Student: The target is a class II aldolase/adducin family protein from a Bacillota bacterium.

Target sequence: MTTVNDEIRALCQEMQCMARRVVASDLVLGPGGNISARWNDWMIITASGYSFETLTEEHFTGIDIVSGRQVFGHLKPSSETPTHLACYRNRPDIRFVLHTHPPYTTAVGTTLGEIPPMVAEFPVIVPRLPVLGYVTPTTTEMANAVVECLRDADCVVLGNHGMVAVGETLEDAYNRTLVTEESARIYVYSRIVGEPKPMTPEQIERLNAALSAREEVGGVATR

Starting binder: MALSIAERVERKMALYEWFKERYPEKLDEKAEEFGVDVEAFAAFADNPDDEEAFEELEEAMQKAMASLIFYALIKDGNVTKEDVEFFSELLRV

Computed backbone of the complex, before any changes:
């Protein structure tokens, strides 16, 4: 039988492990970035000012999702807590929120107002990706803007800042972030070697139709 | 909506007593660490006329209780789901 402490420690360990993967994938630098998980009526979130490189279970705090009161741990919660809370309050299906600072995504998104689909996996995993202009971090304005985007998307790019991805699993949030960064990176490389040729809407539609047909025949779940 | 100072005192004192019974040494340690004056805090139930002073006392109490919940959940590991519901109800305000 899994105890309460086992459940919470497992979430903290999962987030701690993911933080290392985020660093290894060059998706944060320094104390930037934050991760949270829903557990019952609590959000377990990274504390402010700690690097993903060195997180331990002591660097997590618990916030009651309804009231916003800290109910677990004594460290100051992430300064992005309002945005994480807003996600959980407005998307009951979400169990994880991942905020990162992917440099290629930020460069391309801030410059173009979009992330062009340079690889097939991107539009499949991230079928819709809003790109916001700059909104001051830590504010209710940013939290509201993010939540509005997440009505029909599972991630959003924040101009001059970074990216928020959500998911029913932490792996889904990570994969959304990673494939977005890969498409942005390939766009930048394409500009160096010549003229980028993003996938057209028709090519994306054909890909999605092919994947759906395979799902019905083979039972393979799409993302 | 907003609970009175007396109701907030009652809830947090119930949580304080829960920890006093089960983790008395750790409670004393955290109360000292965060500057909790439990007698001054409890007295606001009877004389709730200085809201700014109460907020300072309540913040210290909240930090101490959240720290004790961390200890009970992560370091000691002897709490139940019912205990967590109890903590949530008493600290939500």

Tutor: Every structure and binding outcome here is computed, not measured.

Student: The first step is F34S/I74F. Binder Phe34 rests on target His74, and binder Ile74 on target Glu57 and Phe72. How would this fare against the start?

Tutor: Likely far better, making it the incumbent. Ser34 loses its contact, while Phe74 keeps both partners and adds target Ile8, Arg9 and Cys12. The larger ring plausibly fills a mostly nonpolar pocket, though neither change is tested alone.

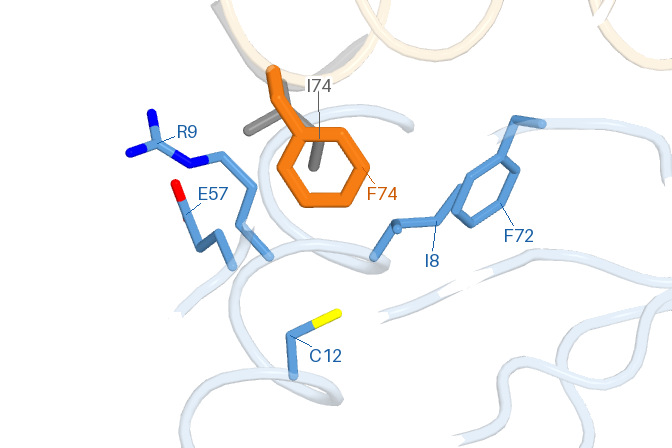
I74F, with the old side chain gray, the new one orange, and target Ile8, Arg9, Cys12, Glu57 and Phe72 blue. The close-ups each come from a single predicted structure, whose polar contacts are dashed; the description keeps to bonds found in a majority of the models.

Student: Binder Gly77 grazes target Asn5, Lys81 leans on target Val4, and Ser88 hydrogen-bonds to target Trp42. Would binding stay the same with G77P/K81A/S88L?

Tutor: No, it is predicted to fall sharply. Pro77 and Ala81 make little or no contact. Leu88 lies against target Trp39 and Trp42 but cannot form the hydrogen bond, which may contribute.

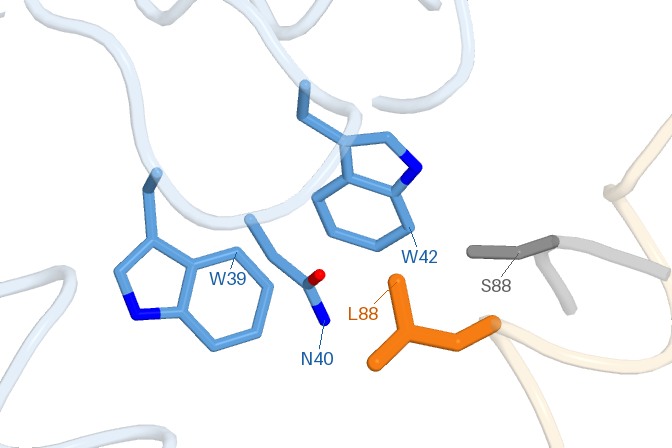
S88L beside target Trp39 and Trp42.

Student: Binder Ala72, Leu73 and Val79 hydrogen-bond through their backbones to target Asn5. Leu73 also touches target Ile8 and Phe72, and Val79 target Val4. Does A72I/L73K/V79L outperform the incumbent?

Tutor: No, it is predicted to underperform badly, with no reliable bound arrangement. Lysine's charge among nonpolar neighbors is one suspect.

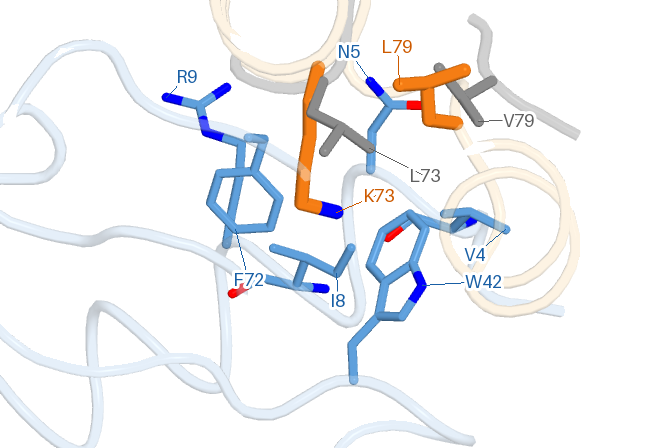
L73K and V79L overlaid on the earlier design's pose, near target Val4, Asn5, Ile8 and Phe72.

Student: How would I69R/S88N fare? Binder Ile69 touches target Phe72, and Ser88 bonds to target Trp42.

Tutor: Likely far worse. Both contacts survive, and Arg69 bonds to target Val71's backbone, but binder Gln62 loses its bond to target Gln70. Partly burying arginine may cost more than a hydrogen bond repays.

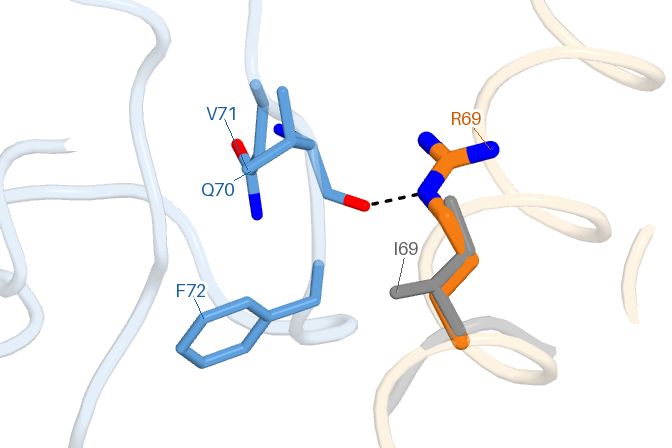
I69R beside target Gln70, Val71 and Phe72.

Student: Binder Val84 contacts target Val4, Trp39 and Trp42. If V84A were the only difference, would binding stay the same?

Tutor: No, predicted binding increases, so V84A is kept. Alanine still meets both tryptophans, while binder Asn78 and Val79 gain backbone hydrogen bonds to target Asn5 and Val4, respectively. The smaller side chain may let that loop settle closer.

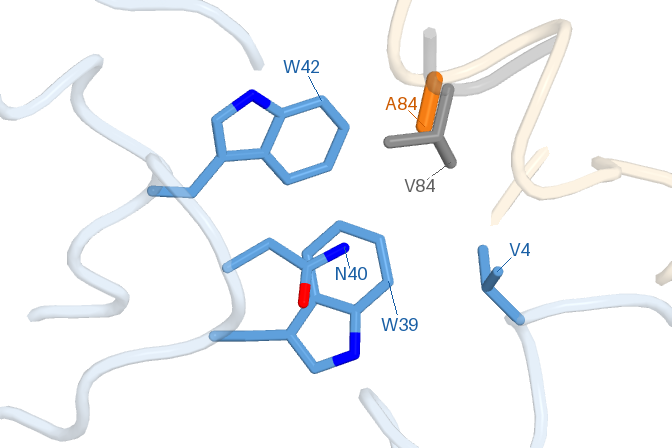
V84A beside target Val4, Trp39 and Trp42.

Student: Binder Ala66 touches target Phe72 and shares a backbone hydrogen bond with target Gly73. Does A66P beat the incumbent?

Tutor: No, it is predicted to underperform. Pro66 keeps those contacts and adds target Gln70 and Val71, but binder Gln62, Leu73 and Asn78 lose contacts. Proline may distort its helix.

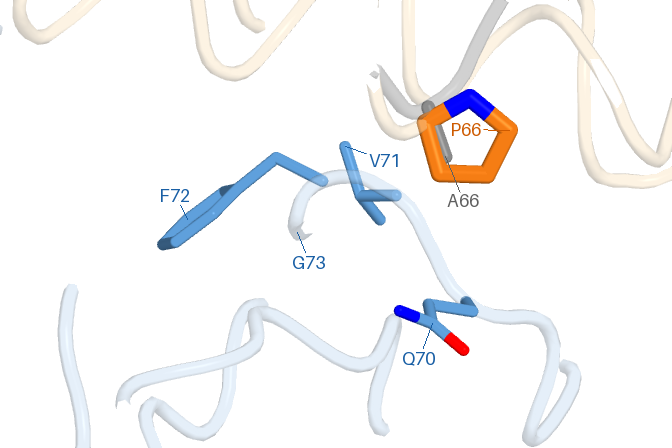
A66P beside target Gln70 through Gly73.

Student: Binder Phe70 lies across target Glu57, Glu58, Phe72 and Gly73, and Val79 holds target Val4 and Asn5. How would F70N/V79L compare?

Tutor: Likely worse. Asn70 bonds to target Gly73's backbone but leaves both glutamates, and Leu79 only brushes target Val4, its backbone bonds gone. Either the lost ring or the loosened loop could be responsible.

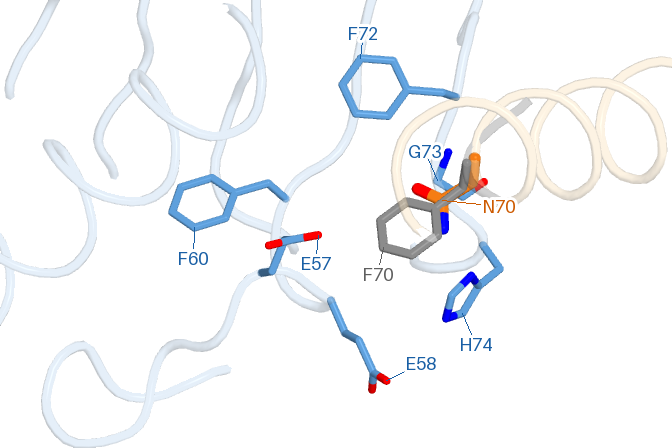
F70N beside target Glu57, Glu58, Phe72 and Gly73.

Student: Binder Ile69 now sits on target Val71 and Phe72. Would I69E alone leave binding unchanged?

Tutor: No, predicted binding drops steeply, and no dependable complex emerges. This nonpolar patch probably cannot compensate for stripping water from a charge.

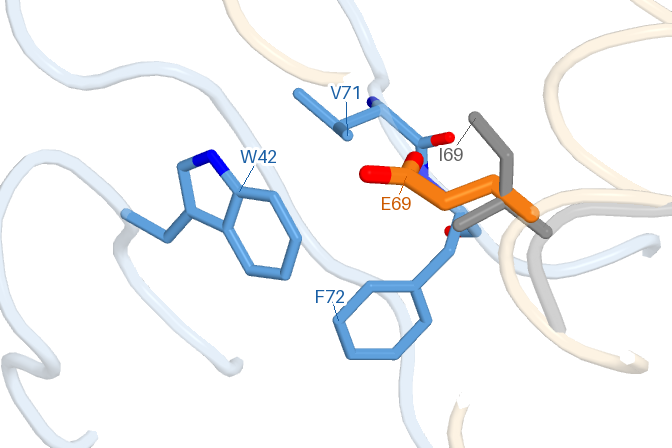
I69E overlaid on the earlier design's pose, near target Trp42, Val71 and Phe72.

Student: Binder Phe41 has no lasting target contact, Ala66 meets target Phe72 and Gly73, and Lys75 forms a salt bridge with target Glu58. Does F41M/A66N/K75G outperform the incumbent?

Tutor: Yes, it is predicted to, and all three changes carry forward. Asn66 adds target Gln70 and Val71, and binder Gly77 gains a backbone bond to target Asn5. Met41 and Gly75 make no stable contact, so the salt bridge appears dispensable. Asparagine may extend the packing without proline's strain, but its share is uncertain.

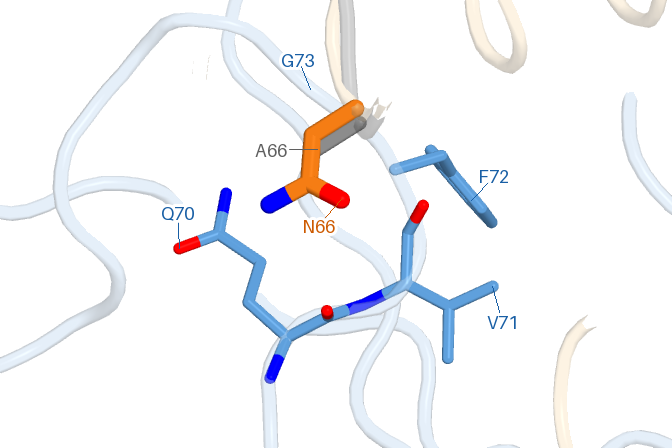
A66N beside target Gln70 through Gly73.

Student: Binder Ser67 skims target Gly73 and His74, while Phe74 nestles among target Ile8, Arg9, Cys12, Glu57 and Phe72. How would S67L/F74N fare?

Tutor: Likely far worse, with no convincing placement on the target. Small, polar asparagine probably cannot fill the ring's pocket, though Leu67 may also interfere.

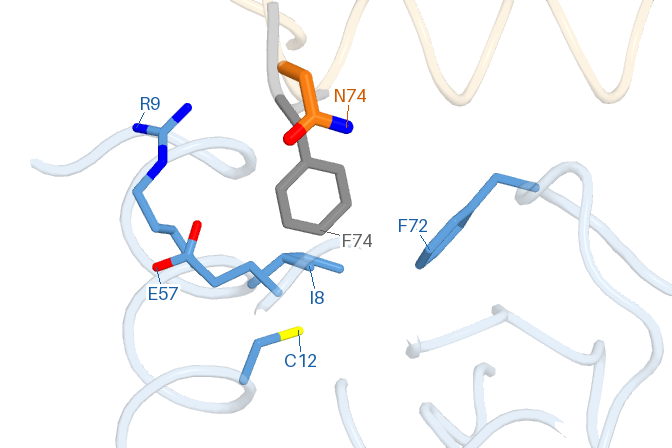
F74N beside target Ile8, Arg9, Cys12, Glu57 and Phe72.

Student: Would binding hold steady with S67T/N78H/R92N? Binder Ser67 skims target Gly73 and His74, and Asn78 target Asn5. Binder Arg92 forms salt bridges with target Asp41 and Asp64 and touches Val66.

Tutor: No, it is expected to decrease. Thr67 meets target His74 and His78 target Thr3, but Asn92 only grazes target Ser67 and Arg69. Losing the salt bridges plausibly outweighs the new packing.

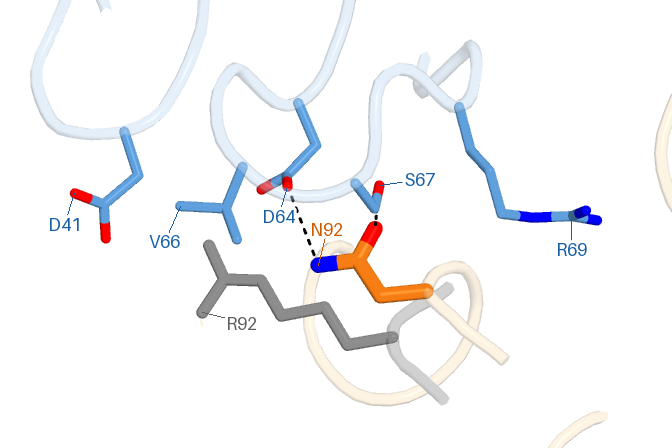
R92N beside target Asp41, Asp64, Ser67 and Arg69.

Student: Binder Ala72's backbone bonds to target Asn5, and Ala84 touches target Trp39 and Trp42. Does A72D/A84S do better?

Tutor: No, it is predicted to do much worse. Those contacts persist, so they don't explain the drop. Added polarity at either site may be costly to bury.

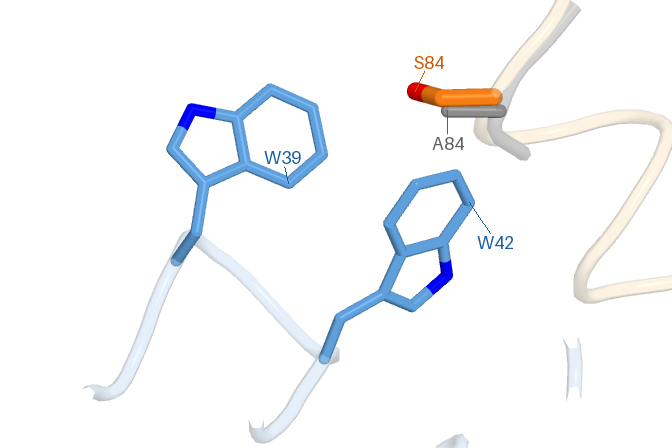
A84S beside target Trp39 and Trp42.

Student: Binder Ile69 contacts target Val71 and Phe72, and Leu91 target Arg69 and Val71. How would I69Y/L91I compare?

Tutor: Likely far worse. Tyr69 adds target Trp42 and Ile91 a backbone bond to target Arg69, while binder Asn66 loses target Val71. The contacts give no clear cause, though tyrosine may be too bulky.

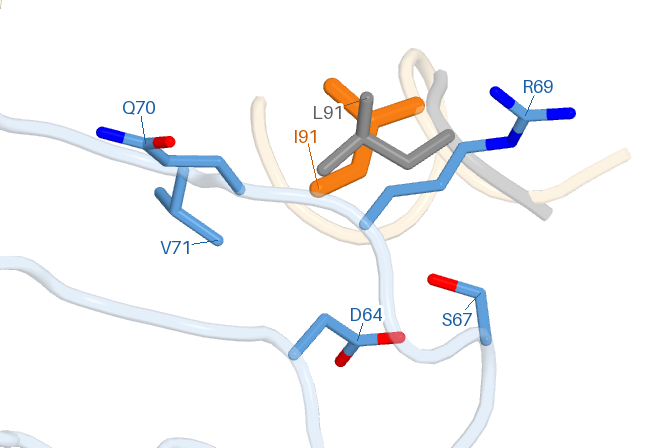
L91I beside target Arg69 and Val71.

Student: Binder Leu73 now lies against target Trp42 and Phe72, its backbone bonded to target Asn5. With only L73K, would binding stay the same?

Tutor: No, predicted binding plunges, leaving no trustworthy pose. This change is damaging by itself, probably because it puts a charge in a hydrophobic seam.

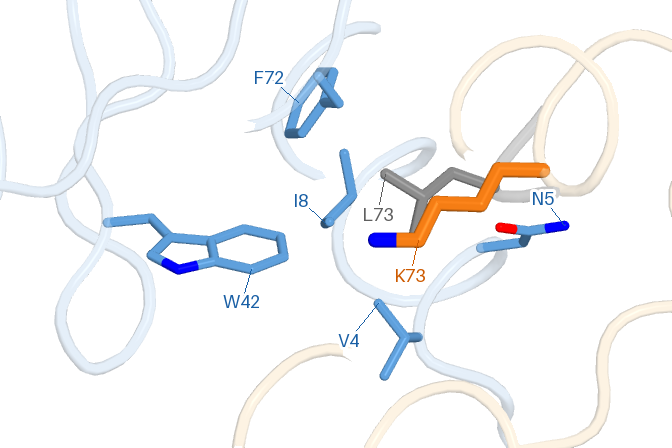
L73K beside target Asn5, Trp42 and Phe72.

Student: Binder Val79 holds target Val4 and Asn5, Ser88 bonds to target Trp42, and Val93 brushes target Arg69. Does V79E/S88Y/V93Y beat the incumbent?

Tutor: No, it is predicted to fall far behind, and its placement is uncertain. Charge beside target Val4 or crowding at Trp42 could explain it.

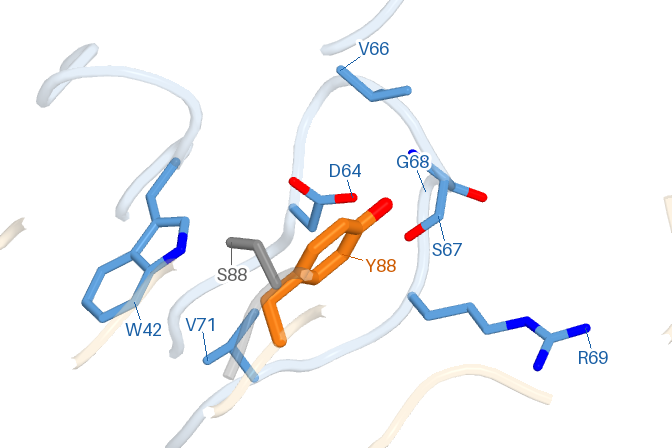
S88Y overlaid on the earlier design's pose, near target Trp42, Asp64 and Val66.

Student: Binder Asn66 spans target Gln70 through Gly73, and Phe70 covers target Glu57, Glu58, Phe72 and Gly73. How would N66Q/F70K fare?

Tutor: Likely worse. Gln66 adds a hydrogen bond to target Gln70's backbone, and Lys70 bonds to the backbones of target Glu57, Glu58 and Phe60. Such bonds compete with water and may not replace the ring's broad packing.

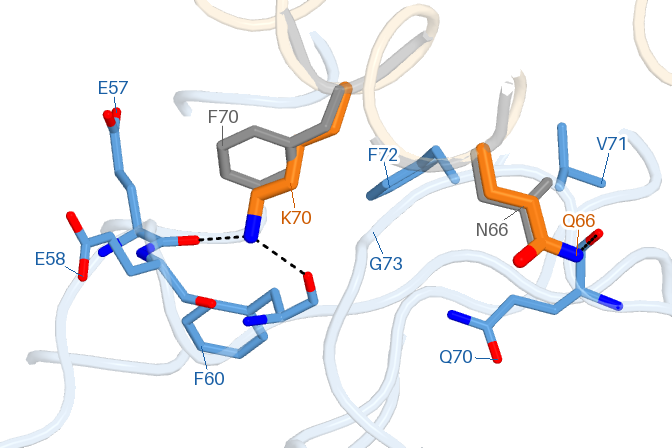
N66Q and F70K beside target Glu57, Glu58, Phe60, Gln70 and Phe72.

Student: Binder Leu73 rests on target Trp42 and Phe72, and Leu91 on target Arg69 and Val71. Would L73V/L91K leave binding unchanged?

Tutor: No, it is expected to weaken. Val73 trades target Phe72 for Ile8, while Lys91 keeps its packing and adds hydrogen bonds to target Arg69 and Gln70. Valine may be too short, or lysine unwelcome beside the positive arginine.

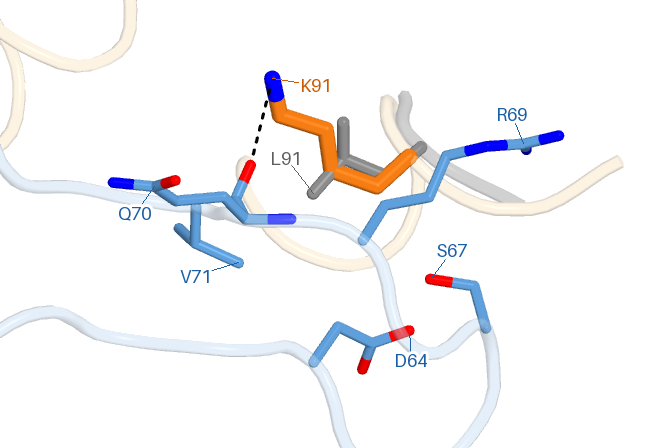
L91K beside target Arg69, Gln70 and Val71.

Student: Binder Ala53 has no lasting target contact, and Asn66 spans target Gln70 through Gly73. Does A53L/N66P outperform the incumbent?

Tutor: No, it is predicted to underperform. Leu53 stays off the interface, and Pro66 keeps the backbone bond but loses target Val71. Helix strain would fit both proline results at this position.

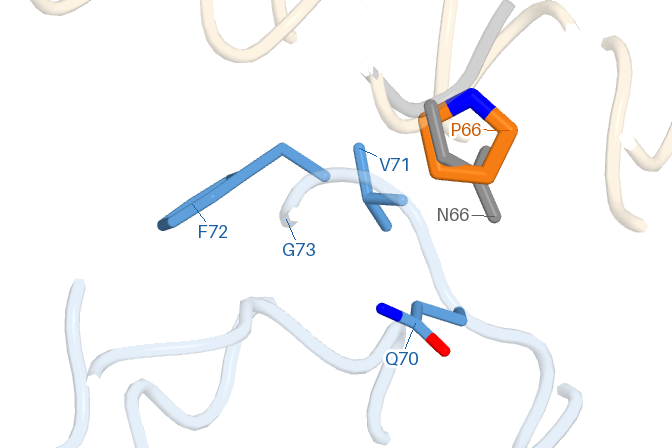
N66P beside target Gln70 through Gly73.

Student: Which design comes out best overall?

Tutor: The one carrying F34S/F41M/A66N/I74F/K75G/V84A, predicted to bind far better than the start, with a confidently modelled interface.

Final binder: MALSIAERVERKMALYEWFKERYPEKLDEKAEESGVDVEAMAAFADNPDDEEAFEELEEAMQKAMNSLIFYALFGDGNVTKEDAEFFSELLRV

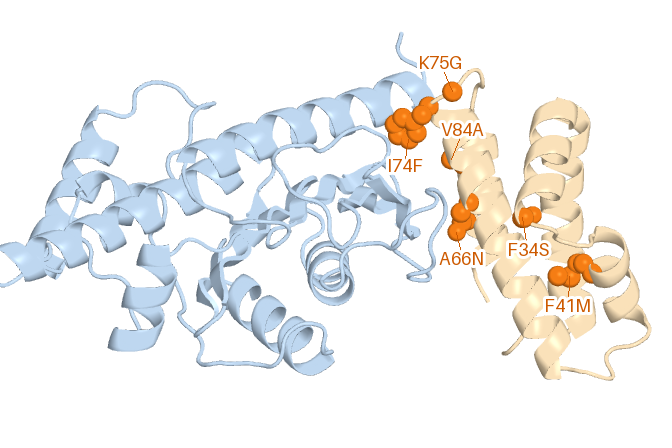
The final complex, with the target pale blue, the binder pale orange, and side chains that differ from the start as orange spheres.

Student: What does this target want from a binder?

Tutor: The predictions favor a hydrophobic helix face around target Phe72: binder Ile69 and Leu73, the broad ring of Phe70, and Phe74 reaching toward target Ile8 and Cys12. Binder Asn66 suits the edge, its backbone bonded to target Gly73.

Against target Trp42, they favor small binder residues, nonpolar Ala84 and hydrogen-bonding Ser88. They also favor keeping binder Val79 on target Val4 and Asn5, Leu91 on target Val71, and positive Arg92 by target Asp41 and Asp64, though several of these preferences rest on combined changes.

They disfavor charge at binder positions 69 and 73, proline at 66, and probably bulk at 88 or polar replacements for the rings. Extra hydrogen bonds appear to be a poor trade for well-fitted nonpolar packing.